# Shaping a minibinder against the UPF0122 protein FEZ08_09760

The target was FEZ08_09760, a UPF0122 protein from the Terrabacteria group of bacteria, possibly represented here by a single domain.

Target sequence: MEKKVRLISLYELYQQLFTEKQQAYFEEYYFEDLSLAEIAENHQVSRNAVHDQVKKVEHGLETYEAKLGMLEMAMTYEQLLEKIYAAESLETVKALLDEARIEVEVTIGRD

Its site was mostly helical, with a hydrophobic stretch including Met70, Met73, Tyr77, Leu81, Ile84, Leu90 and Leu97, a short loop from Ala87 to Ser89, and charged residues such as Glu12, Glu78 and Lys94. The binder, 64 residues long, met it mainly with its first and third helices.

Starting binder: MSYYEQYEKIIELLKKEGKEEKVKKIKEAGEEIEKEFKNFPNPKLKSVLLSMSVIQAFIKILLN

The two are predicted to dock like this:
């Protein structure tokens, strides 16, 4: 997954954990494709202040994902559902689900 | 996304083995999940929770 696509996917999951200022800067940079200078002008702050906040959001997104794993879980379950659709027997579906159940129990048990 | 194709696949396989009680349970679970998430406001979070709910229903019905 490309870095920009990953950051946008993480942001859609975790956006409400950031301040309104952080949300505005990240969205202007990544969704509206504004330069750091343009964002700084719009908000009457320095370019470095915008850059620091965007980088803080980027790092925060990866920190939240490291602790919560919601994007990884979404990708895992979506891939599993694709394999189930491709399955040709109930035995295969049960094997896929049994493997997934074990992985879920290990993850929950680590909390 | 509703995962309708996955439900149809499982129903097909269950019918092939004569598991009509589980076919009914799968259909009921699908209807309950779709109703629960019909008006869920966050599209990305909805996708995560929906896929998790579908997988948990499949585990509960097919492995038990």
């Amino acid at each position: 997954m490309e870095k920009k696509v990953r950051l946008i996917s993480l942001y859609e999951l975790y956006q409400q954990l950031f301040t309104e200022k952080q949300q505005a800067y990240f969205e202007e940079y990544y969704f509206e494709d504004l330069s750091l200078a343009e964002i700084a002008e719009n908000h009457q702050v320095s370019r470095n202040a915008v850059h620091d906040q965007v980088k803080k959001v980027e790092h925060g997104l990866e920190t939240y994902e490291a602790k919560l794993g919601m994007l990884e879980m979404a990708m895992t379950y979506e891939q599993l559902l694709e394999k189930i659709y491709a399955a040709e027997s109930l035995e295969t579906v049960k094997a896929l689900l049994d493997e997934a159940r074990i992985e879920v129990e290990v993850t929950i048990g680590r909390d | 996304m509703s995962y309708y194709e996955q439900y149809e696949k499982i129903i097909e396989l269950l019918k092939k083995e004569g598991k009509e009680e589980k076919v009914k349970k799968i259909k009921e679970a699908g209807e309950e999940i779709e109703k629960e998430f019909k008006n869920f406001p966050n599209p990305k979070l909805k996708s995560v929770l929906l896929s998790m709910s579908v997988i948990q229903a499949f585990i509960k019905i097919l492995l038990n």

Nothing here was made or tested; all structures and outcomes are computed. Each design added substitutions to the incumbent, the best binder so far, and was compared with it.

## Design 1: L13W, L14F

The binder's Leu13 rested on the target's Ser89 and Leu90, and Leu14 also touched Leu90. With both turned aromatic, the design ranked far worse. The model found no convincing placement, perhaps because the rings crowded the area around Leu90.

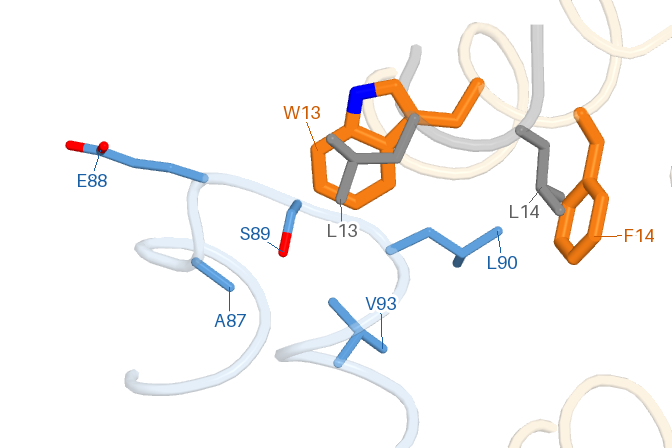
L13W and L14F near the target's Ser89 and Leu90, with old side chains gray, new ones orange and target residues blue. Here and below, any dashes link polar atoms that lie close in one sampled model; a bond that most other predictions lack is treated as absent in the text.

## Design 2: K9L, L14F, E17L

The binder's Lys9 lay against the target's Tyr85 and hydrogen-bonded to the backbone of Tyr85 and Ala87, while Leu14 and Glu17 met Leu90. Predicted binding was much weaker, with no reliable pose. Leucine cannot make lysine's side-chain hydrogen bonds, though the recurring L14F was also a suspect.

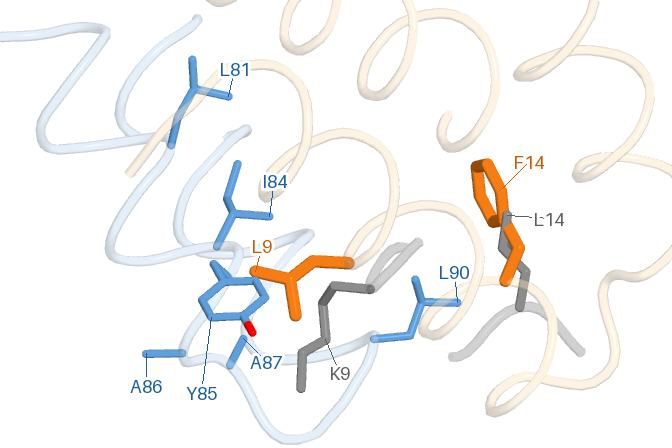
K9L and L14F, overlaid on the earlier pose, near the target's Tyr85, Ala87 and Leu90.

## Design 3: Y3F, M52I, L62P

In the binder, Tyr3 touched the target's Leu81, Met52 lay on Met73 and Tyr77, and Leu62 met Leu97. By the model, this design was far less likely to bind, and its position was uncertain. Proline lacks the backbone hydrogen a helix needs, so L62P may have frayed the third helix.

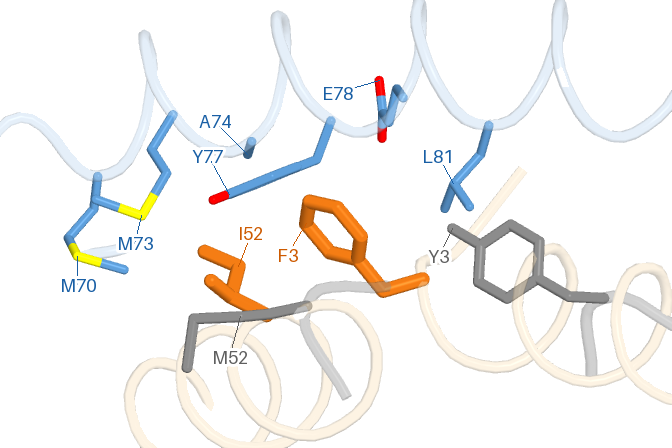
M52I and Y3F near the target's Met73, Tyr77 and Leu81.

## Design 4: K9W, M52A, I59Q

These substitutions replaced the binder's Lys9, beside the target's Tyr85 and Ala87; Met52, on Met73 and Tyr77; and Ile59, on Leu97 and Arg101. The design ranked worse.

Trp9 kept the backbone bond to Tyr85 and spread over Ala87, Ser89 and Val93, while Gln59 bonded to the backbone of Leu97 and Ala100. But Ala52 no longer reached Met73, and the binder's Ile10 left Ile84. The new contacts apparently did not repay the lost hydrophobic packing.

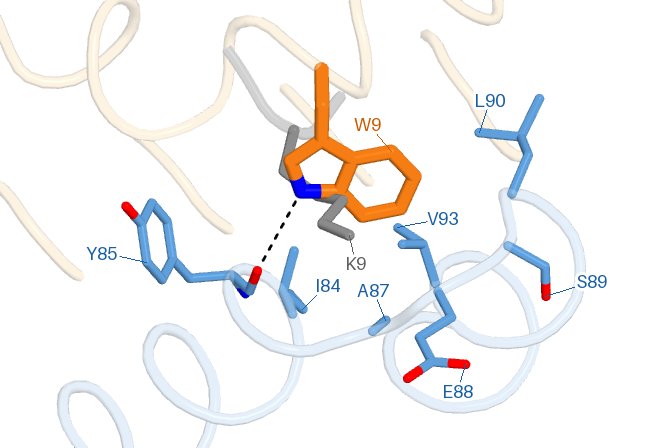
K9W beside the target's Tyr85, Ala87, Ser89 and Val93.

## Design 5: L14N, K44W, S47F

The binder's Leu14 touched the target's Leu90, Lys44 leaned on Leu13 and formed a salt bridge with Glu12, and Ser47 hydrogen-bonded to Glu78. The ranking fell sharply, and no dependable complex emerged. Putting a polar group by a leucine and aromatic rings by glutamates probably mismatched the chemistry.

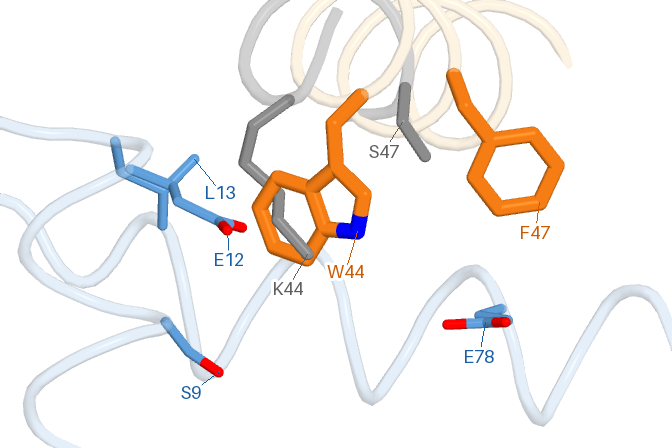
K44W and S47F near the target's Glu12, Leu13 and Glu78.

## Design 6: E5P, L13S, F58L

The binder's Glu5 lay on the target's Tyr85, Leu13 on Ser89 and Leu90, and Phe58 across Leu81, Ile84 and Leu97. Predicted binding was weaker. Pro5 still met Tyr85, but Ser13 retained only Leu90 and Leu58 only Leu97. The smaller side chains likely left the interface underfilled.

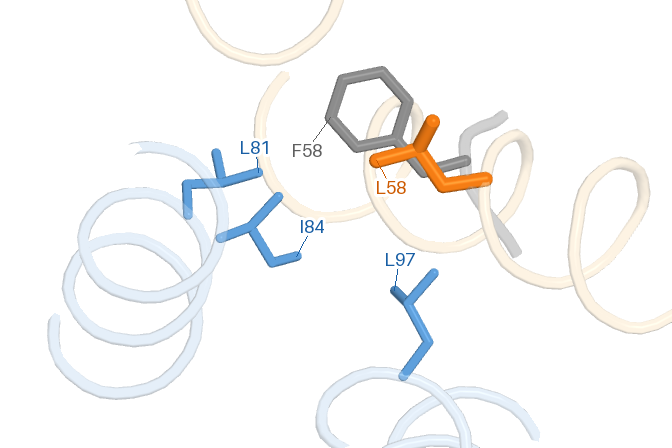
F58L facing the target's Leu81, Ile84 and Leu97.

## Design 7: I10F, N42L, S51A

The binder's Ile10 sat on the target's Ile84 and Val93. Asn42 only grazed Glu12, as Ser51 did Tyr77 and Leu81. This combination ranked far below the incumbent.

Phe10 added Tyr85 to its contacts, Leu42 reached Gln15 and Gln16, and Ala51 remained marginal. However, the binder's Tyr3 moved from Leu81 to Tyr85, and Gln6 lost its backbone bond to Leu81. The larger ring may have displaced the first helix.

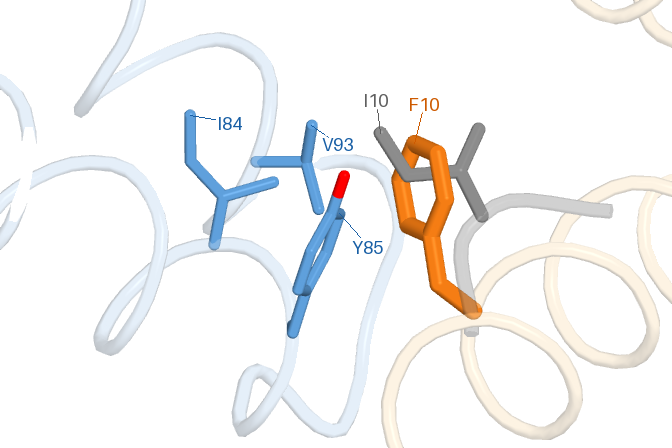
I10F by the target's Ile84, Tyr85 and Val93, with the old binder overlaid on the new pose.

## Design 8: E5N, V48L, F58L

Here the binder's Glu5 had touched the target's Tyr85, Val48 had touched Ala74, and Phe58 had spanned Leu81, Ile84 and Leu97. The result was less likely to bind, by the model.

Leu48 extended to Met70 and Met73, but Leu58 missed Leu81, and the binder's Asn5 and Lys9 both came off Tyr85. Losses elsewhere seemingly outweighed the broader packing at position 48.

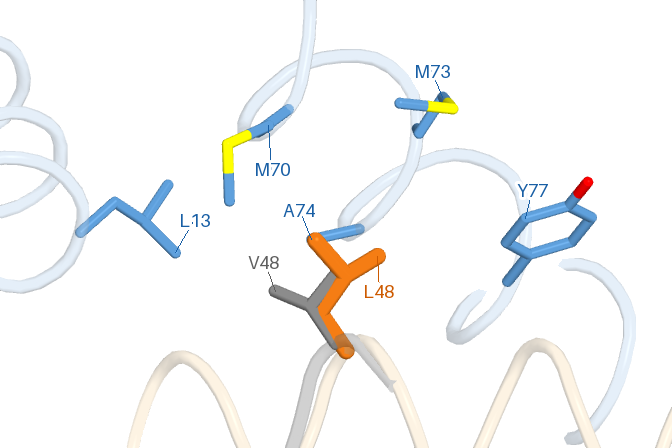
V48L near the target's Met70, Met73 and Ala74.

## Design 9: K9M, K44Y

Both binder lysines made polar contacts, Lys9 with the target's backbone at Tyr85 and Ala87, and Lys44 with Glu12. Replacing them left predicted binding far weaker and the pose unresolved. Losing those interactions, along with the positive charges, was a plausible cause.

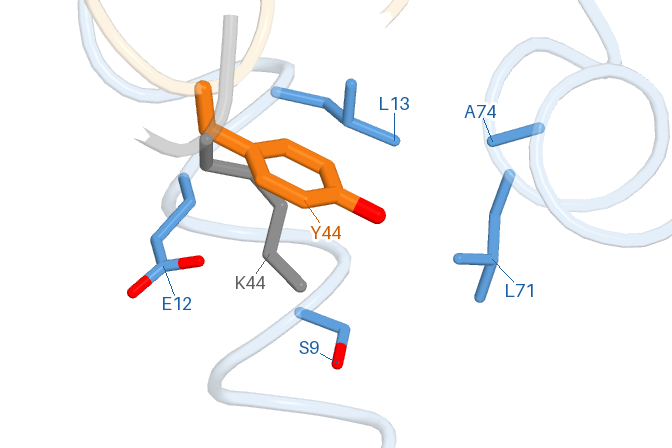
K44Y near the target's Glu12 and Leu13.

## Design 10: K44R, S47K, F58T

The binder's Lys44 paired with the target's Glu12, Ser47 bonded to Glu78, and Phe58 covered Leu81, Ile84 and Leu97. The design ranked much worse and could not be placed with confidence. Positive charges near glutamates looked reasonable, so suspicion fell on threonine, a small, polar stand-in for a phenyl ring.

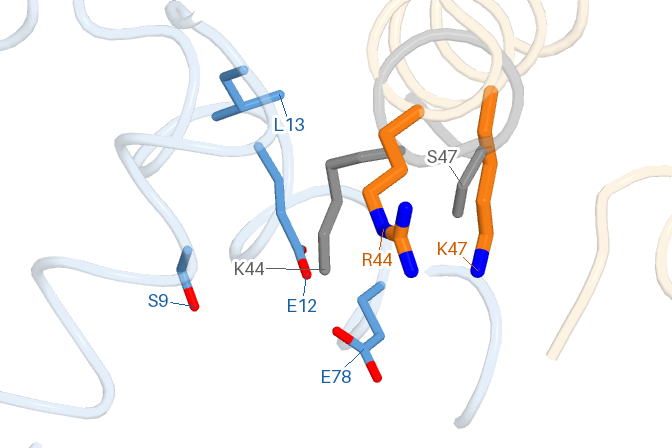
K44R and S47K near the target's Glu12 and Glu78.

## Design 11: N42K, I55S

The binder's Asn42 made only passing contact with the target's Glu12, whereas Ile55 nestled among Tyr77, Leu80, Leu81 and Leu97. The model judged binding far less likely and settled on no clear pose. Serine probably left a gap in that hydrophobic cluster.

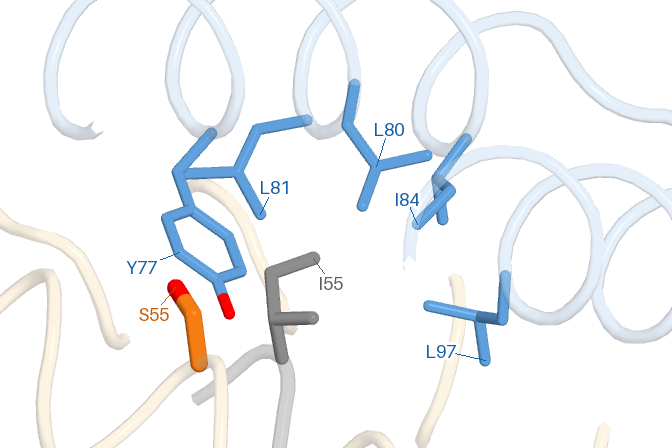
I55S amid the target's Tyr77, Leu80, Leu81 and Leu97.

## Design 12: E17W, S47G, S51D

The binder's Glu17 touched the target's Leu90, Ser47 bonded to Glu78, and Ser51 brushed Tyr77 and Leu81. Predicted binding dropped steeply, leaving no trustworthy arrangement. Glycine may have loosened the helix, aspartate put a charge near hydrophobic residues, and tryptophan added bulk; their effects could not be separated.

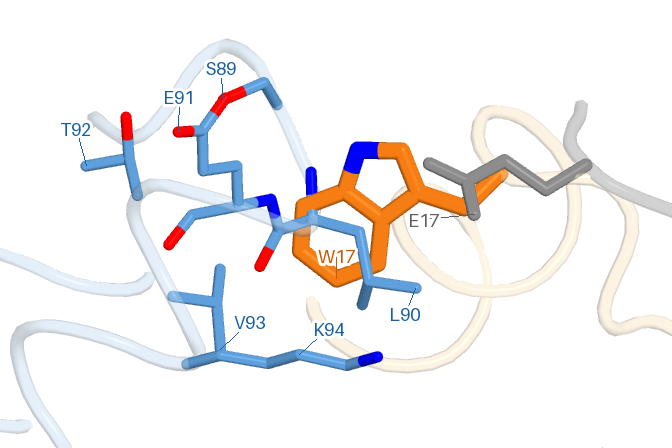
E17W, overlaid on the earlier pose, near the target's Leu90 and Lys94.

## Design 13: E5N, L45I, V48L

The binder's Glu5, Leu45 and Val48 rested on the target's Tyr85, Met70 and Ala74, respectively. This design ranked better and became the incumbent.

Asn5 stayed on Tyr85, Ile45 lightly touched the target's Leu13 and Gln16, and Leu48 covered Met70, Met73 and Ala74. The binder's Leu62 also gained Leu90. Fuller packing against the methionines may have helped, but design 8 had shared E5N and V48L and ranked worse. The difference lay in keeping Phe58, adding L45I, or both.

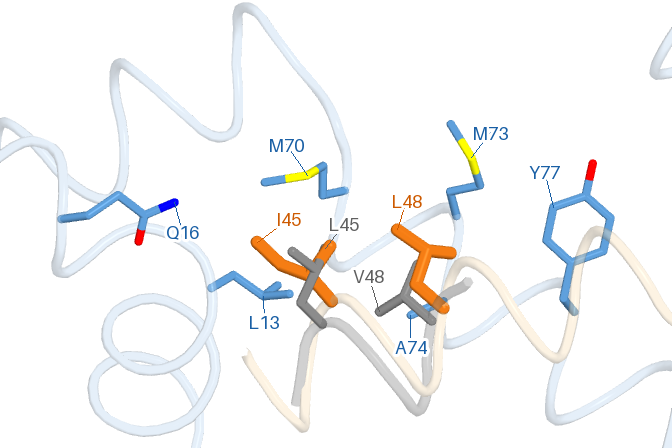
V48L and L45I near the target's Leu13, Gln16, Met70, Met73 and Ala74.

## Design 14: Q6A, K60D

The binder's Gln6 lay against the target's Leu81 and Tyr85 and hydrogen-bonded to the Leu81 backbone; Lys60 had no lasting target contact. Predicted binding was stronger, and both substitutions were carried forward.

Ala6 gave up the hydrogen bond but fitted against Leu81 and Ile84, and the binder's Ser2 gained a bond to Glu78. A small, helix-friendly residue may have seated the helix better. Asp60 made no steady contact, though an indirect contribution remained possible.

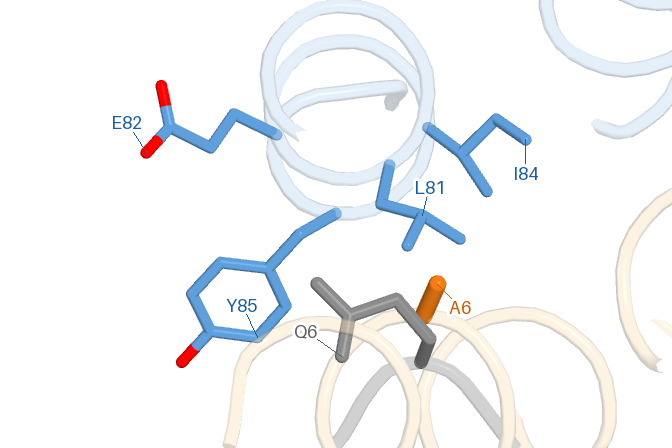
Q6A beside the target's Leu81, Ile84 and Tyr85.

## Design 15: Y3D, L13Y, L14V

The binder's Tyr3 met the target's Leu81, while Leu13 and Leu14 shared Leu90, with Leu13 also on Ser89. The design fell far behind the incumbent.

Tyr13 added contact with Glu88 and a backbone bond to Ala87, but Val14 scarcely reached Leu90, Asp3 put a charge against Leu81, and the binder's Ser2 lost Glu78. Poorer hydrophobic matching likely outweighed the gains at the loop.

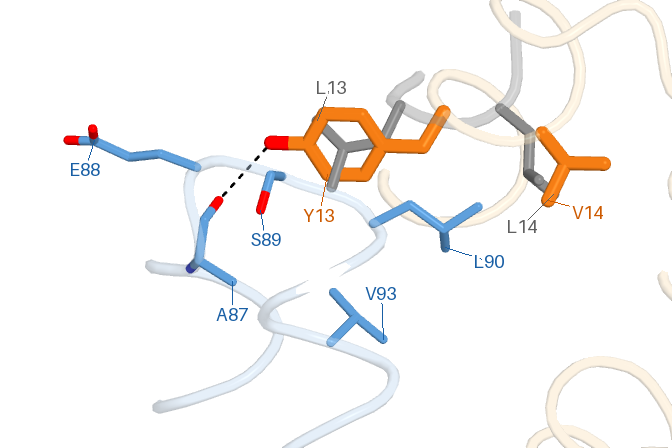
L13Y and L14V along the target's Ala87, Glu88, Ser89 and Leu90.

## Design 16: L14F, I55D

The binder's Leu14 touched the target's Leu90, and Ile55 sat among Tyr77, Leu80, Leu81 and Leu97. Binding was predicted to be much weaker, without a credible pose. Burying aspartate among hydrophobic residues is costly, which could explain the result, although L14F had also accompanied large losses before.

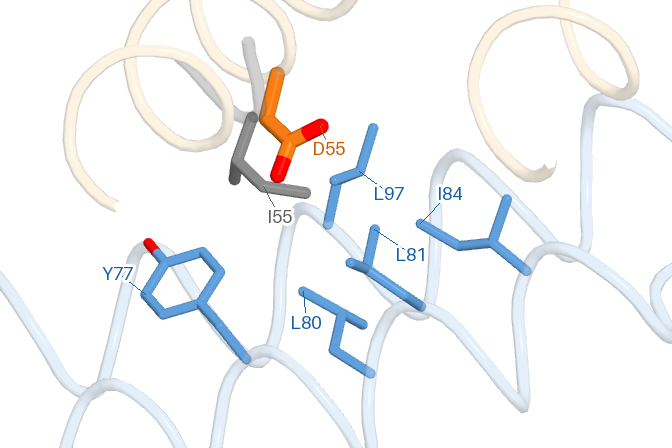
I55D facing the target's Tyr77, Leu80, Leu81 and Leu97.

## Design 17: L13I, I45A, I59H

In the incumbent, Leu13 lay on the target's Ser89 and Leu90, Ile45 now packed against the target's Leu13 and Met70, and Ile59 met Leu97 and Arg101. The design was far less likely to bind, by the model.

Ile13 added Glu88, and His59 kept its neighbors while bonding to the Leu97 backbone. Ala45, however, hardly reached its partners, and the binder's Asn42 lost a backbone bond to Glu12. That end of the interface may have loosened.

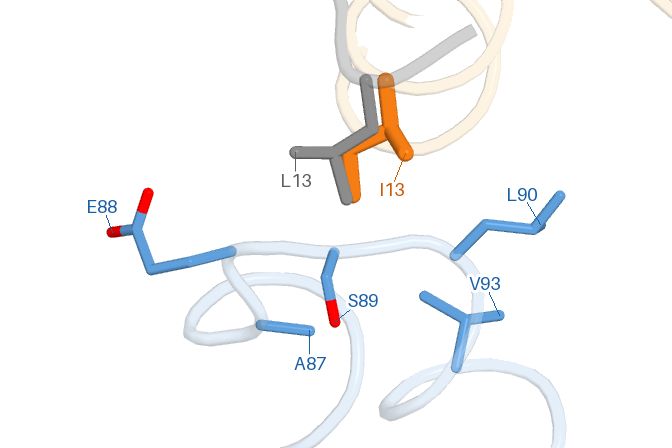
L13I near the target's Glu88, Ser89 and Leu90.

## Design 18: E36K, K46R, S47E

None of the binder's Glu36, Lys46 and Ser47 held a steady target contact in the incumbent. The design ranked better and replaced it.

The new side chains also stayed clear of the target. The binder's Asn42 gained a backbone bond to the target's Leu13, while Lys44 lost its salt bridge with Glu12. These contacts did not clearly explain the improvement.

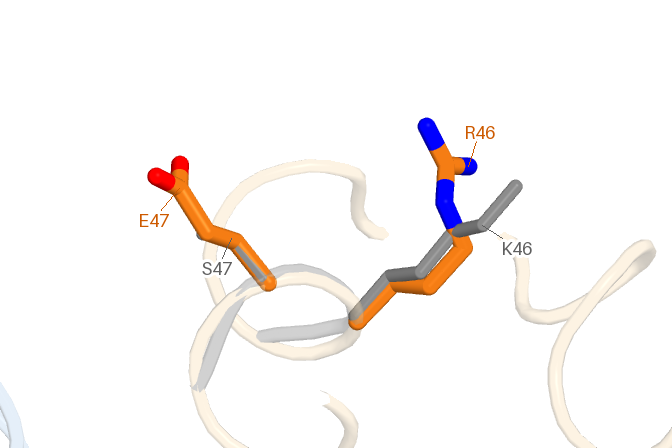
S47E and K46R, with no target residue close enough to be drawn.

## What this target wants from a binder

Design 18 was the best overall, ranking far above the start with a confidently predicted interface. It carried E5N, Q6A, E36K, L45I, K46R, S47E, V48L and K60D.

Final binder: MSYYNAYEKIIELLKKEGKEEKVKKIKEAGEEIEKKFKNFPNPKIRELLLSMSVIQAFIDILLN

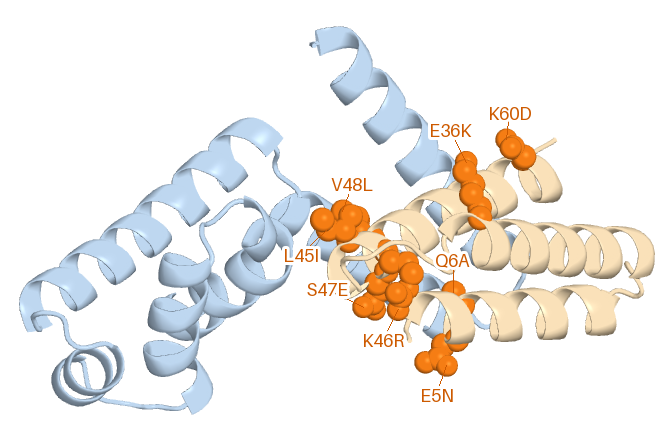
The final complex, with the target pale blue, the binder pale orange and side chains that differ from the start as orange spheres.

Because substitutions always came in groups, each position's preference is an inference. The predictions favored a hydrophobic face on the binder's third helix: Ile45 and Leu48 at the target's Met70, Met52 on Met73 and Tyr77, and Ile55 in the cluster around Leu81 and Leu97. The binder's Phe58, Ile59, Leu62 and Leu63 converged on Leu97. Every design that shrank position 58 or made position 55 polar ranked lower.

On the first helix, the model favored a small Ala6 and an aliphatic Ile10 against the target's Ile84, with Leu13 and Leu14 on Leu90. Designs replacing either leucine always lost, whether the newcomer was aromatic, branched or polar. The same held for the binder's Lys9, at Tyr85, and Lys44, at Glu12, although their original polar bonds did not survive in the final complex. Nearby, the binder's Asn42 supplied hydrogen bonds to the target's Glu12, Leu13 and Gln16.

The predictions argued against charges on the hydrophobic face, extra aromatic bulk on the first helix, proline in the contacting helices, and trading close hydrophobic packing for a new hydrogen bond.